# Side-chain replacements in a nanobody against Prp

The target was the ribosomal processing cysteine protease Prp from Stomatobaculum.

Target sequence: MIEVHILRDKSGRAVGIHSLGHADYGDGTIDIVCAAVSALELNFANSVEELTDAKFEVHLGEEDGSFDFKLLGERNGKAELLLQSLLLGYQTVQEAYGNSYLMIKDQEV

Starting nanobody, numbered sequentially along the chain: QLQLVESGGGLVQAGGSMRLSCAASRNVYIPYSGWHRQAPGKQRELVAKIFLKQTDYADSVKGRFTISRDNTKNTVYLQMNSLKVEDTAVYYCAAIVIIHPPPYWGQGTQVTVSS

Co-folded model of the target and the binder:
């Protein structure tokens, strides 16, 4: 199972993502759920970096399969739109493959 | 599937410099690369990592080592300056192409720093 924690500020605004784990979809050759989630997360992080001037932190964990992203400093509308697009993408993957492979939770920071 | 080949290791005197390379077997975008090292009788430790444009270093090498990437060659480098005998180890590269699955690993290259 992949767990996605949507990091929200006190006003409820999404400001980051902490995802971890492994979906274990299929019979052990290629995990298409992991591939779909990874494509969304990589496209998001790369898009924030290349298409906006937002400040952010991003990290990958080698051992736990984690992806950590957090917007820093002043609000950036372009980066916030990209983050909302990622949230929509997670919901789409969850609906397509079921809650056994992707769980989405909120976390206040 | 993806293979990583480290090169550039060898023998160097303390205070010297060396550059390691990690070449990928396929022309594929690699968003994350890391360098680890393992000294005899010790556990493997992270030395440096790069994700997109962001870099991070172990305290023991900060200011002396630099990780960099050339996407046109699918190659990641570790520039090692002011080498110490304590830097003697087998150096391994790691790559993450798909987040969540475990990384790909190279087979390692020996670095020996003599006093």
């Amino acid at each position: 199972m992949i767990e996605v924690h949507i990091l929200r500020d006190k006003s409820g605004r999404a400001v980051g993502i902490h995802s971890l784990g492994h979906a274990d979809y299929g019979d052990g050759t290629i995990d298409i759920v992991c591939a779909a989630v990874s494509a969304l997360e990589l496209n998001f992080a790369n898009s924030v970096e290349e298409l906006t001037d937002a400040k952010f932190e991003v990290h990958l964990g080698e051992e736990d399969g984690s992806f950590d992203f957090k917007l820093l400093g002043e609000r950036n509308g372009k980066a916030e739109l990209l983050l909302q697009s990622l949230l929509l993408g997670y919901q789409t993957v969850q609906e397509a493959y079921g809650n056994s492979y992707l769980m989405i939770k909120d976390q206040e920071v | 599937q993806l293979q990583l080949v480290e090169s550039g290791g060898g023998l160097v005197q303390a205070g010297g410099s060396m550059r390691l390379s990690c070449a990928a077997s396929r022309n594929v975008y690699i968003p994350y690369s890391g360098w680890h090292r393992q000294a005899p009788g010790k556990q493997r430790e992270l030395v440096a990592k790069i994700f997109l444009k962001q870099t991070d270093y172990a305290d023991s090498v900060k200011g002396r080592f630099t990780i960099s990437r050339d996407n046109t060659k699918n190659t990641v480098y570790l520039q090692m300056n002011s080498l110490k005998v304590e830097d003697t180890a087998v150096y391994y590269c790691a790559a993450i192409v798909i987040i969540h699955p475990p990384p790909y690993w190279g087979q390692g290259t020996q670095v020996t720093v003599s006093s």

All structures and binding effects described here were inferred by computation, not measured.

## 1. Y29R and Y32N

With Y29R and Y32N in CDR1, predicted affinity fell sharply below that of the starting design, which remained the template. Binder Tyr29 had only grazed target Asn46, but Tyr32 had rested against target Leu60 and Glu62, hydrogen-bonding to the latter. Losing that ring may have mattered, although the candidate could not be placed reliably.

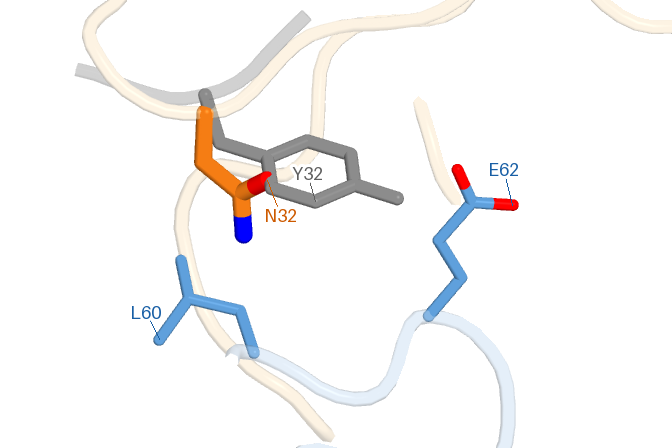
Y32N laid onto the earlier pose beside target Leu60 and Glu62, with the old side chain gray, the new one orange and target residues blue. Only one of the repeated predictions is pictured each time, with dashes for its possible hydrogen bonds; the text goes by what most predictions agree on, which may be fewer bonds.

## 2. F51V and Q54R

The CDR2 replacements F51V and Q54R left predicted binding about level, and the template stayed. Valine kept phenylalanine's contacts with target Val58 and Leu60 but no longer reached Leu42. Where glutamine had made little contact, arginine formed a salt bridge with target Glu49, lay against Phe56 and hydrogen-bonded to its backbone. Gains and losses may have cancelled.

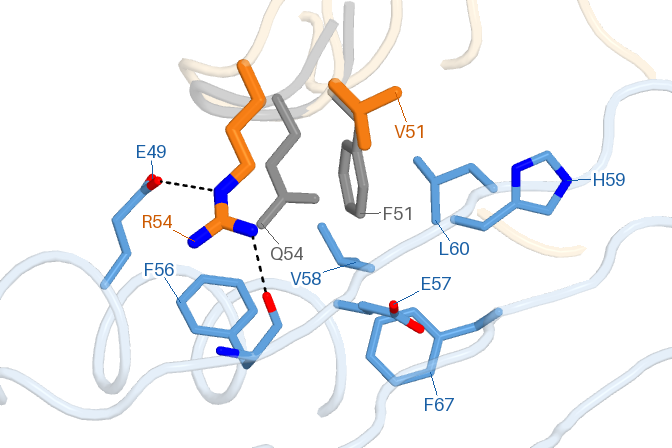
F51V and Q54R with target Glu49, Phe56, Val58 and Leu60.

## 3. H100G and P103N

In CDR3, H100G with P103N was computed to be unfavorable. Binder His100 had nestled against target Ile2, Ser19 and Leu20, hydrogen-bonding to Glu41 and the backbones of Gly21 and Gly65. Glycine, having no side chain, could not sustain this network. Binder Asn103 also lost proline's contact with target Glu62.

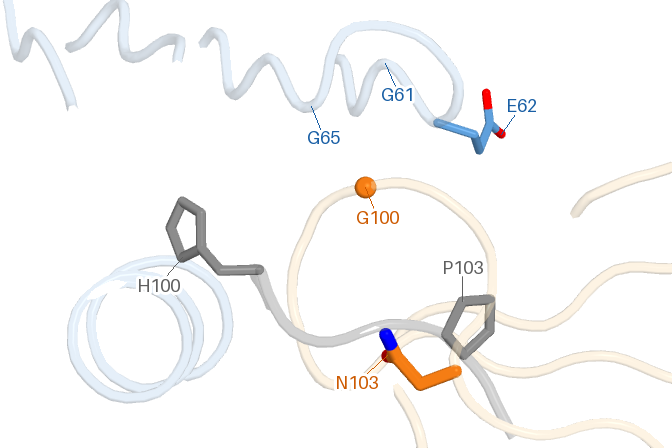
H100G and P103N near target Gly61, Glu62 and Gly65, with the old binder laid onto the new pose.

## 4. F51V and I98E

Pairing F51V with I98E in CDR3 raised predicted affinity, and this candidate became the template. Binder Val51 again met target Val58 and Leu60. Binder Glu98 settled against Ala35 in a target helix that isoleucine had only brushed, though it formed no salt bridge. New hydrogen bonds joined binder Tyr29 to target Asn46 and the binder's His100 backbone to target His22. The benefit may have come from better overall seating, but neither replacement was tested alone.

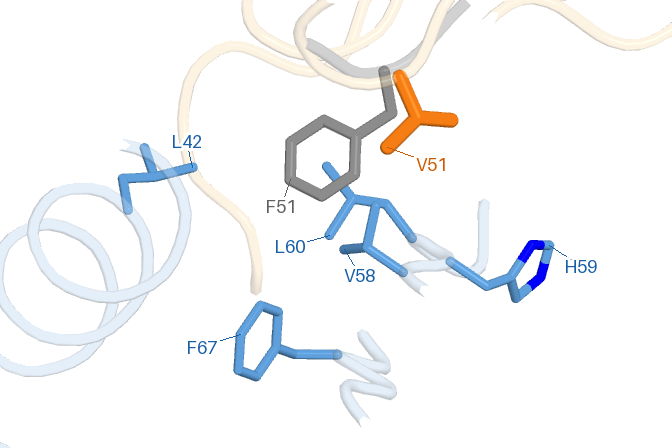
F51V among target Leu42, Val58, Leu60 and Phe67.

## 5. H100N and P102Y

Predicted binding was much weaker with H100N and P102Y in CDR3. Binder Tyr102 gained packing and a hydrogen bond with target His22, but Asn100 kept none of histidine's network. The pose shifted, and binder Ile99 lost its hold on target Ser38 and Leu42. A polar amide apparently could not stand in for the ring.

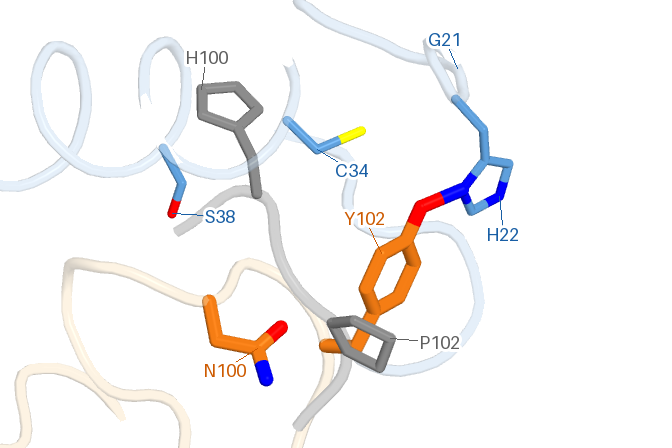
H100N and P102Y near target His22 and Ser38, with the old binder laid onto the new pose.

## 6. Y32Q and P101G

Y32Q with P101G was computed to be roughly neutral and was not carried forward. Binder Gln32 gave up target Glu62 but stayed against Leu60 and hydrogen-bonded to its backbone, perhaps a fair exchange. Binder Gly101 lost proline's contact with target Cys34, suggesting that this contact was dispensable.

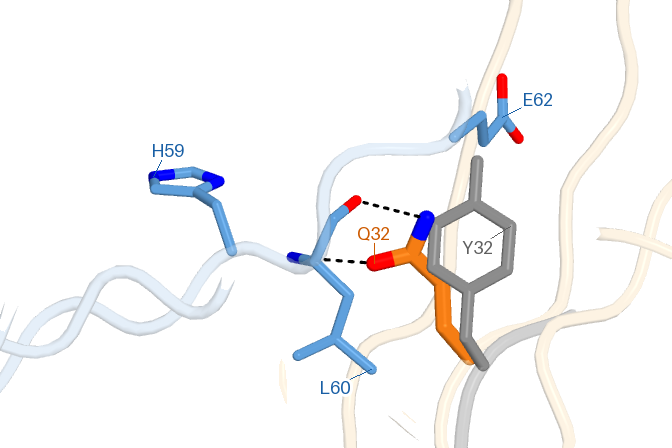
Y32Q beside target His59, Leu60 and Glu62.

## 7. L52Y and P103T

The candidate bearing L52Y in CDR2 and P103T in CDR3 was far inferior by the score. Tyrosine exchanged leucine's contact with target Val58 for packing and a hydrogen bond at Asn46, while threonine bonded to the backbone of target Glu62. However, binder Tyr29 lost its bond to target Asn46, and binder Lys53 its salt bridge with target Glu50. The new bonds may have cost more useful ones.

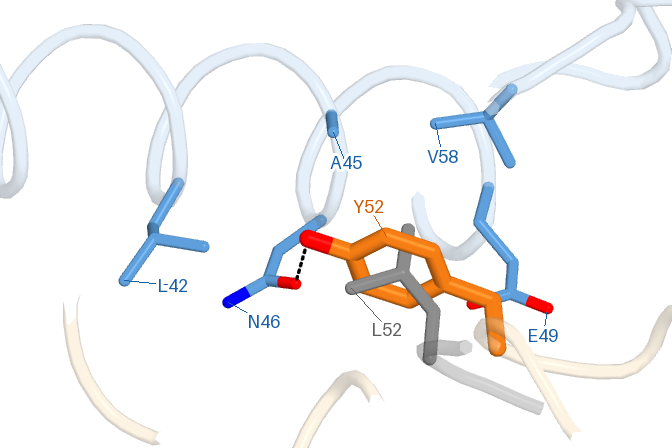
L52Y with target Ala45, Asn46, Glu49 and Val58.

## 8. Q54L and P103E

Q54L and P103E were predicted to impair binding severely. Binder Gln54 had leaned on target Phe56, and Pro103 on target Glu62. No dependable pose emerged, so repulsion between the new glutamate and the target's acidic Glu62 and Glu63 remained only a plausible explanation.

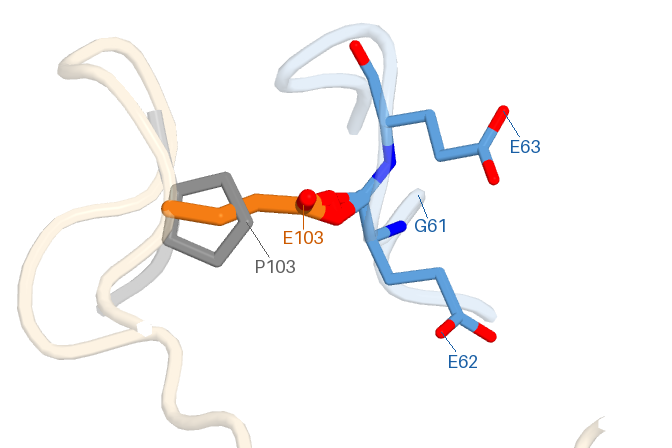
P103E near target Gly61, Glu62 and Glu63.

## 9. L52I and E98H

Predicted affinity fell with L52I and E98H. Binder Leu52 had spanned target Ala45, Glu49 and Val58, whereas isoleucine, which branches closer to the backbone, retained only Glu49. Binder His98 left target Ala35 and merely skimmed Ser38. Thinner packing at either site could have explained the decline.

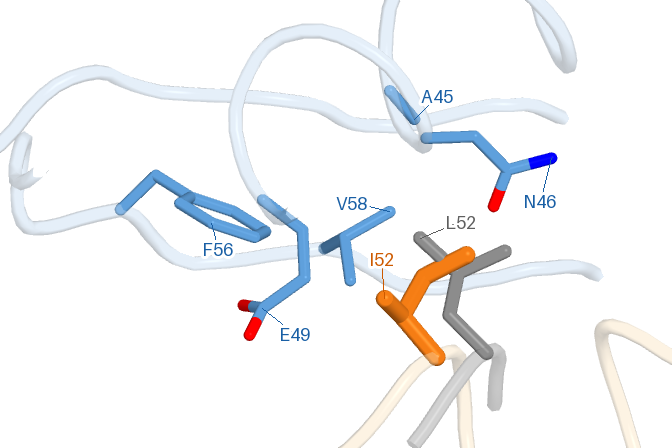
L52I facing target Ala45, Glu49 and Val58.

## 10. E98T and H100T

Two CDR3 threonines, E98T and H100T, were computed to be highly unfavorable. Binder Thr98 lost the contact with target Ala35, and Thr100 made only glancing contact with target His22 and Cys34. Threonine can hydrogen-bond, but it was probably too short to reach histidine's partners.

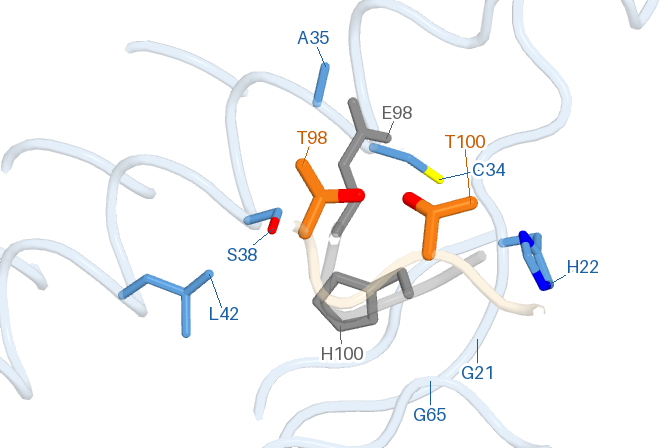
E98T and H100T with target His22, Cys34, Ala35 and Ser38.

## 11. I99L and H100F

The neighboring replacements I99L and H100F gave weaker predicted binding. Binder Leu99 preserved the backbone hydrogen bond to target Ser38 and packed more broadly. Binder Phe100 lay against target His22, Cys34, Ser38 and Gly65, but made none of histidine's hydrogen bonds. An aromatic ring without nitrogen atoms seemed insufficient for this partly polar site.

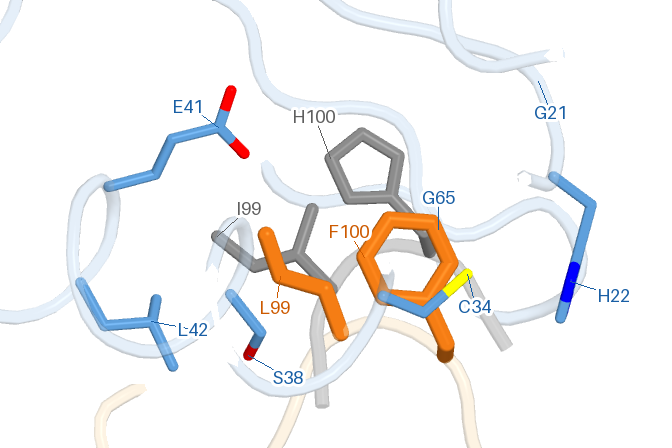
I99L and H100F among target His22, Cys34, Ser38, Glu41 and Leu42.

## 12. Q54R and P103A

Q54R and P103A were predicted to improve binding, and both entered the template. Binder Arg54 again paired with target Glu49 and bonded to the Phe56 backbone. Alanine, which has the amide hydrogen and flexibility that proline lacks, formed a backbone-to-backbone hydrogen bond with target Glu62. Binder Pro102 and Trp105 also settled against target His22 and Glu62, respectively. Q54R had brought no net gain alongside F51V, so the salt bridge alone could not be credited.

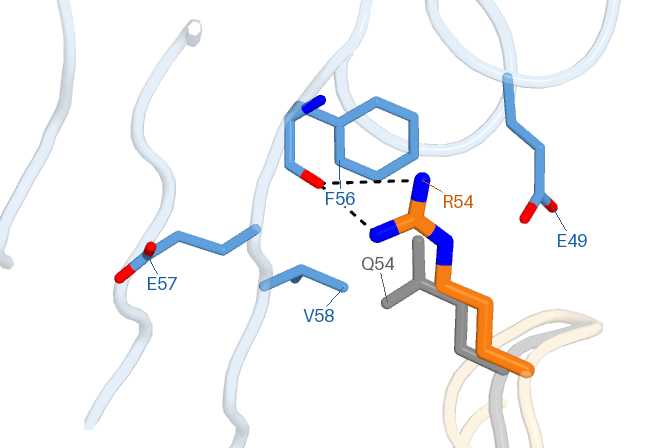
Q54R beside target Glu49 and Phe56.

## 13. Y32I and I99N

After Y32I and I99N, predicted affinity fell steeply. The candidate's placement was too uncertain to assign contacts. Binder Ile99 had sat against target Glu41, Leu42, Leu60 and Phe67, a mostly hydrophobic patch likely to suit asparagine poorly. At binder position 32, isoleucine had no hydroxyl to offer target Glu62.

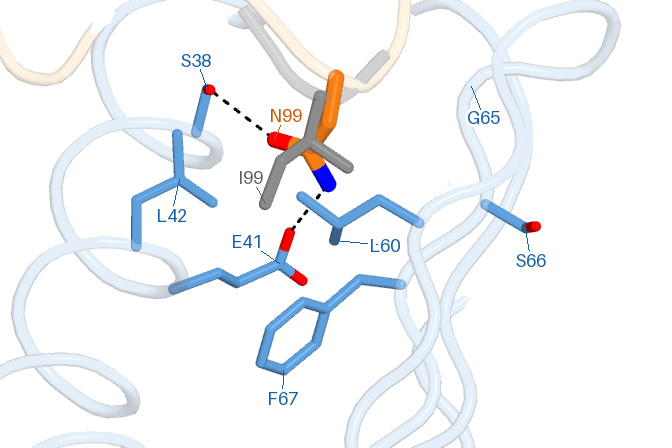
I99N with target Ser38, Leu42, Leu60 and Phe67.

## 14. I96V and H100S

Shortening two CDR3 side chains through I96V and H100S made the candidate markedly inferior by the score. Valine retained target Glu62 but lost Leu60, and serine scarcely reached the target. Binder Pro101 picked up contacts with target His22, Asp64 and Gly65, which apparently did not compensate.

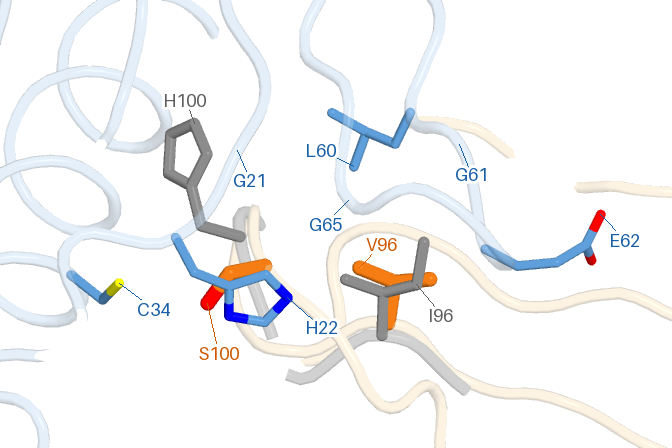
I96V and H100S near target His22, Cys34, Leu60 and Glu62.

## 15. R54Y and I96M

R54Y together with I96M was computed to be strongly unfavorable. Uncharged tyrosine forfeited arginine's salt bridge with target Glu49 and its contacts with Phe56, a likely contributor. Methionine kept target Leu60 but traded Glu62 for Gly61. A new salt bridge between binder framework Arg44 and target Glu63 did not rescue the candidate.

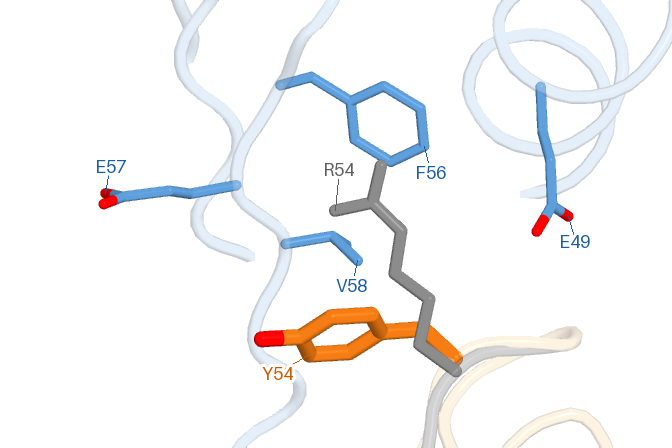
R54Y beside target Glu49 and Phe56.

## 16. Y32F and L52T

With Y32F and L52T, predicted binding was far weaker. Phenylalanine still covered target Leu60 and Glu62 but lacked tyrosine's hydrogen bond. Threonine replaced leucine's packing against target Ala45 and Glu49 with a hydrogen bond to Glu49, and binder Tyr29 lost its bond to target Asn46. Either the missing hydroxyl or the reduced nonpolar surface could have been costly.

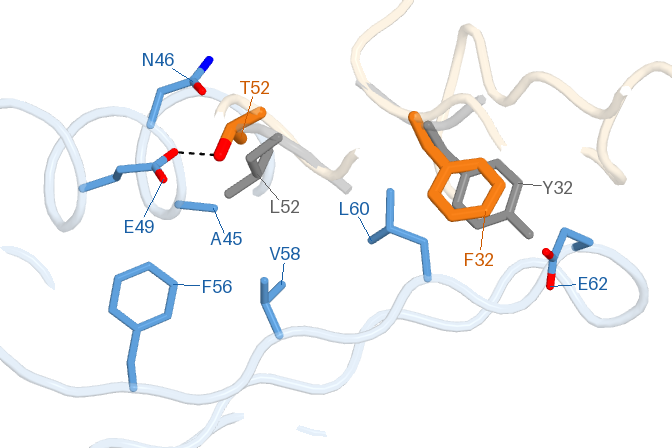
Y32F and L52T with target Ala45, Glu49, Leu60 and Glu62.

## 17. L52Y and A94Y

Introducing tyrosines through L52Y and A94Y was predicted to impair binding greatly. Binder Tyr52 hydrogen-bonded to target Ala45 and Asn46, and Tyr94 in CDR3 pressed against target Glu62. Meanwhile, binder Tyr29 and Tyr32 lost their hydrogen bonds, and Pro31 left target Leu42. As in candidate 7, added bulk appeared to displace established contacts.

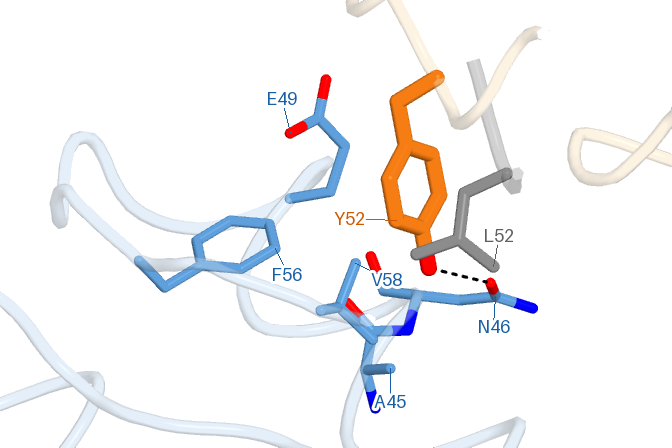
L52Y among target Ala45, Asn46, Glu49 and Phe56.

## 18. Y32R and R54L

Y32R and R54L brought a large fall in predicted affinity, with no trustworthy pose. Leucine could not reproduce arginine's salt bridge with target Glu49. Binder Arg32 might have complemented the charge of target Glu62, but it removed the ring that had rested on target Leu60.

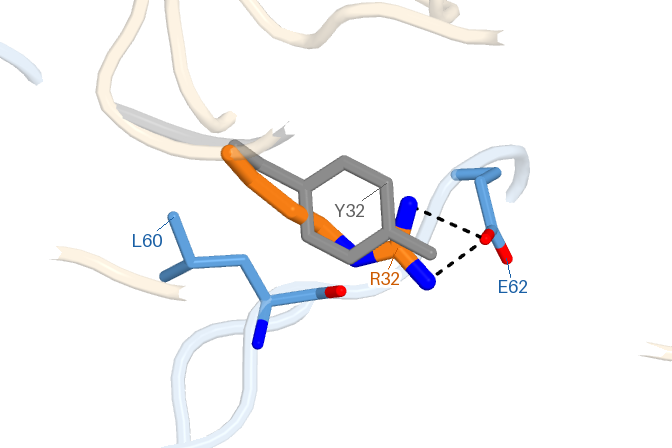
Y32R near target Leu60 and Glu62.

## What the predictions favored

The best design was candidate 12, carrying F51V, Q54R, I98E and P103A. Its predicted binding was far stronger than the starting nanobody's, and its interface was modelled with confidence.

Final sequence: QLQLVESGGGLVQAGGSMRLSCAASRNVYIPYSGWHRQAPGKQRELVAKIVLKRTDYADSVKGRFTISRDNTKNTVYLQMNSLKVEDTAVYYCAAIVEIHPPAYWGQGTQVTVSS

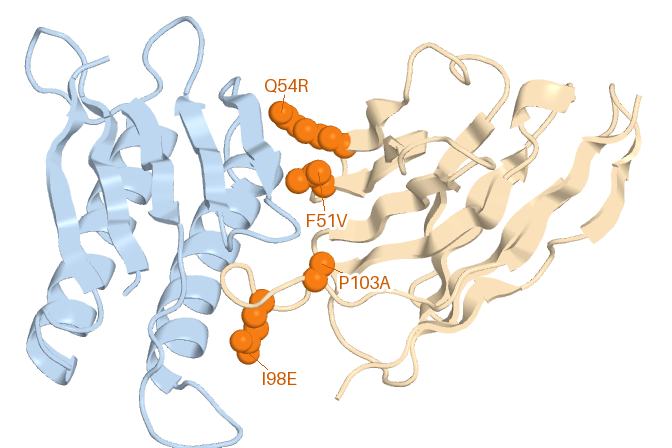
The whole final complex, with the target pale blue, the binder pale orange and side chains that differ from the start as orange spheres.

Because replacements came in pairs, the preferences at individual positions were inferences. In CDR3, the predictions most consistently favored His100, which combined packing against target Ile2, Ser19, Leu20, Cys34 and Val37 with hydrogen bonds to Gly21, His22, Glu41 and Gly65. Every candidate that replaced it fared worse. They also favored hydrophobic Ile99 and Ile96 around target Leu60, Glu98 against target Ala35, and a small Ala103 whose backbone could pair with that of target Glu62.

In CDR2, the preferred arrangement was compact Val51 on target Val58, aliphatic Leu52 against the target helix, and positive Lys53 and Arg54 facing target Glu50 and Glu49. In CDR1, Tyr29 bonded to target Asn46, while position 32 seemed to need both packing against target Leu60 and a hydrogen bond, as tyrosine and glutamine supplied. The binder's framework His36 and Trp105 added contacts around target Glu62.

The predictions disfavored candidates with tyrosine or a beta-branched residue at binder position 52, leucine or tyrosine at 54, asparagine at 99, or glutamate at 103. They favored new contacts that left the existing packing and hydrogen bonds largely intact.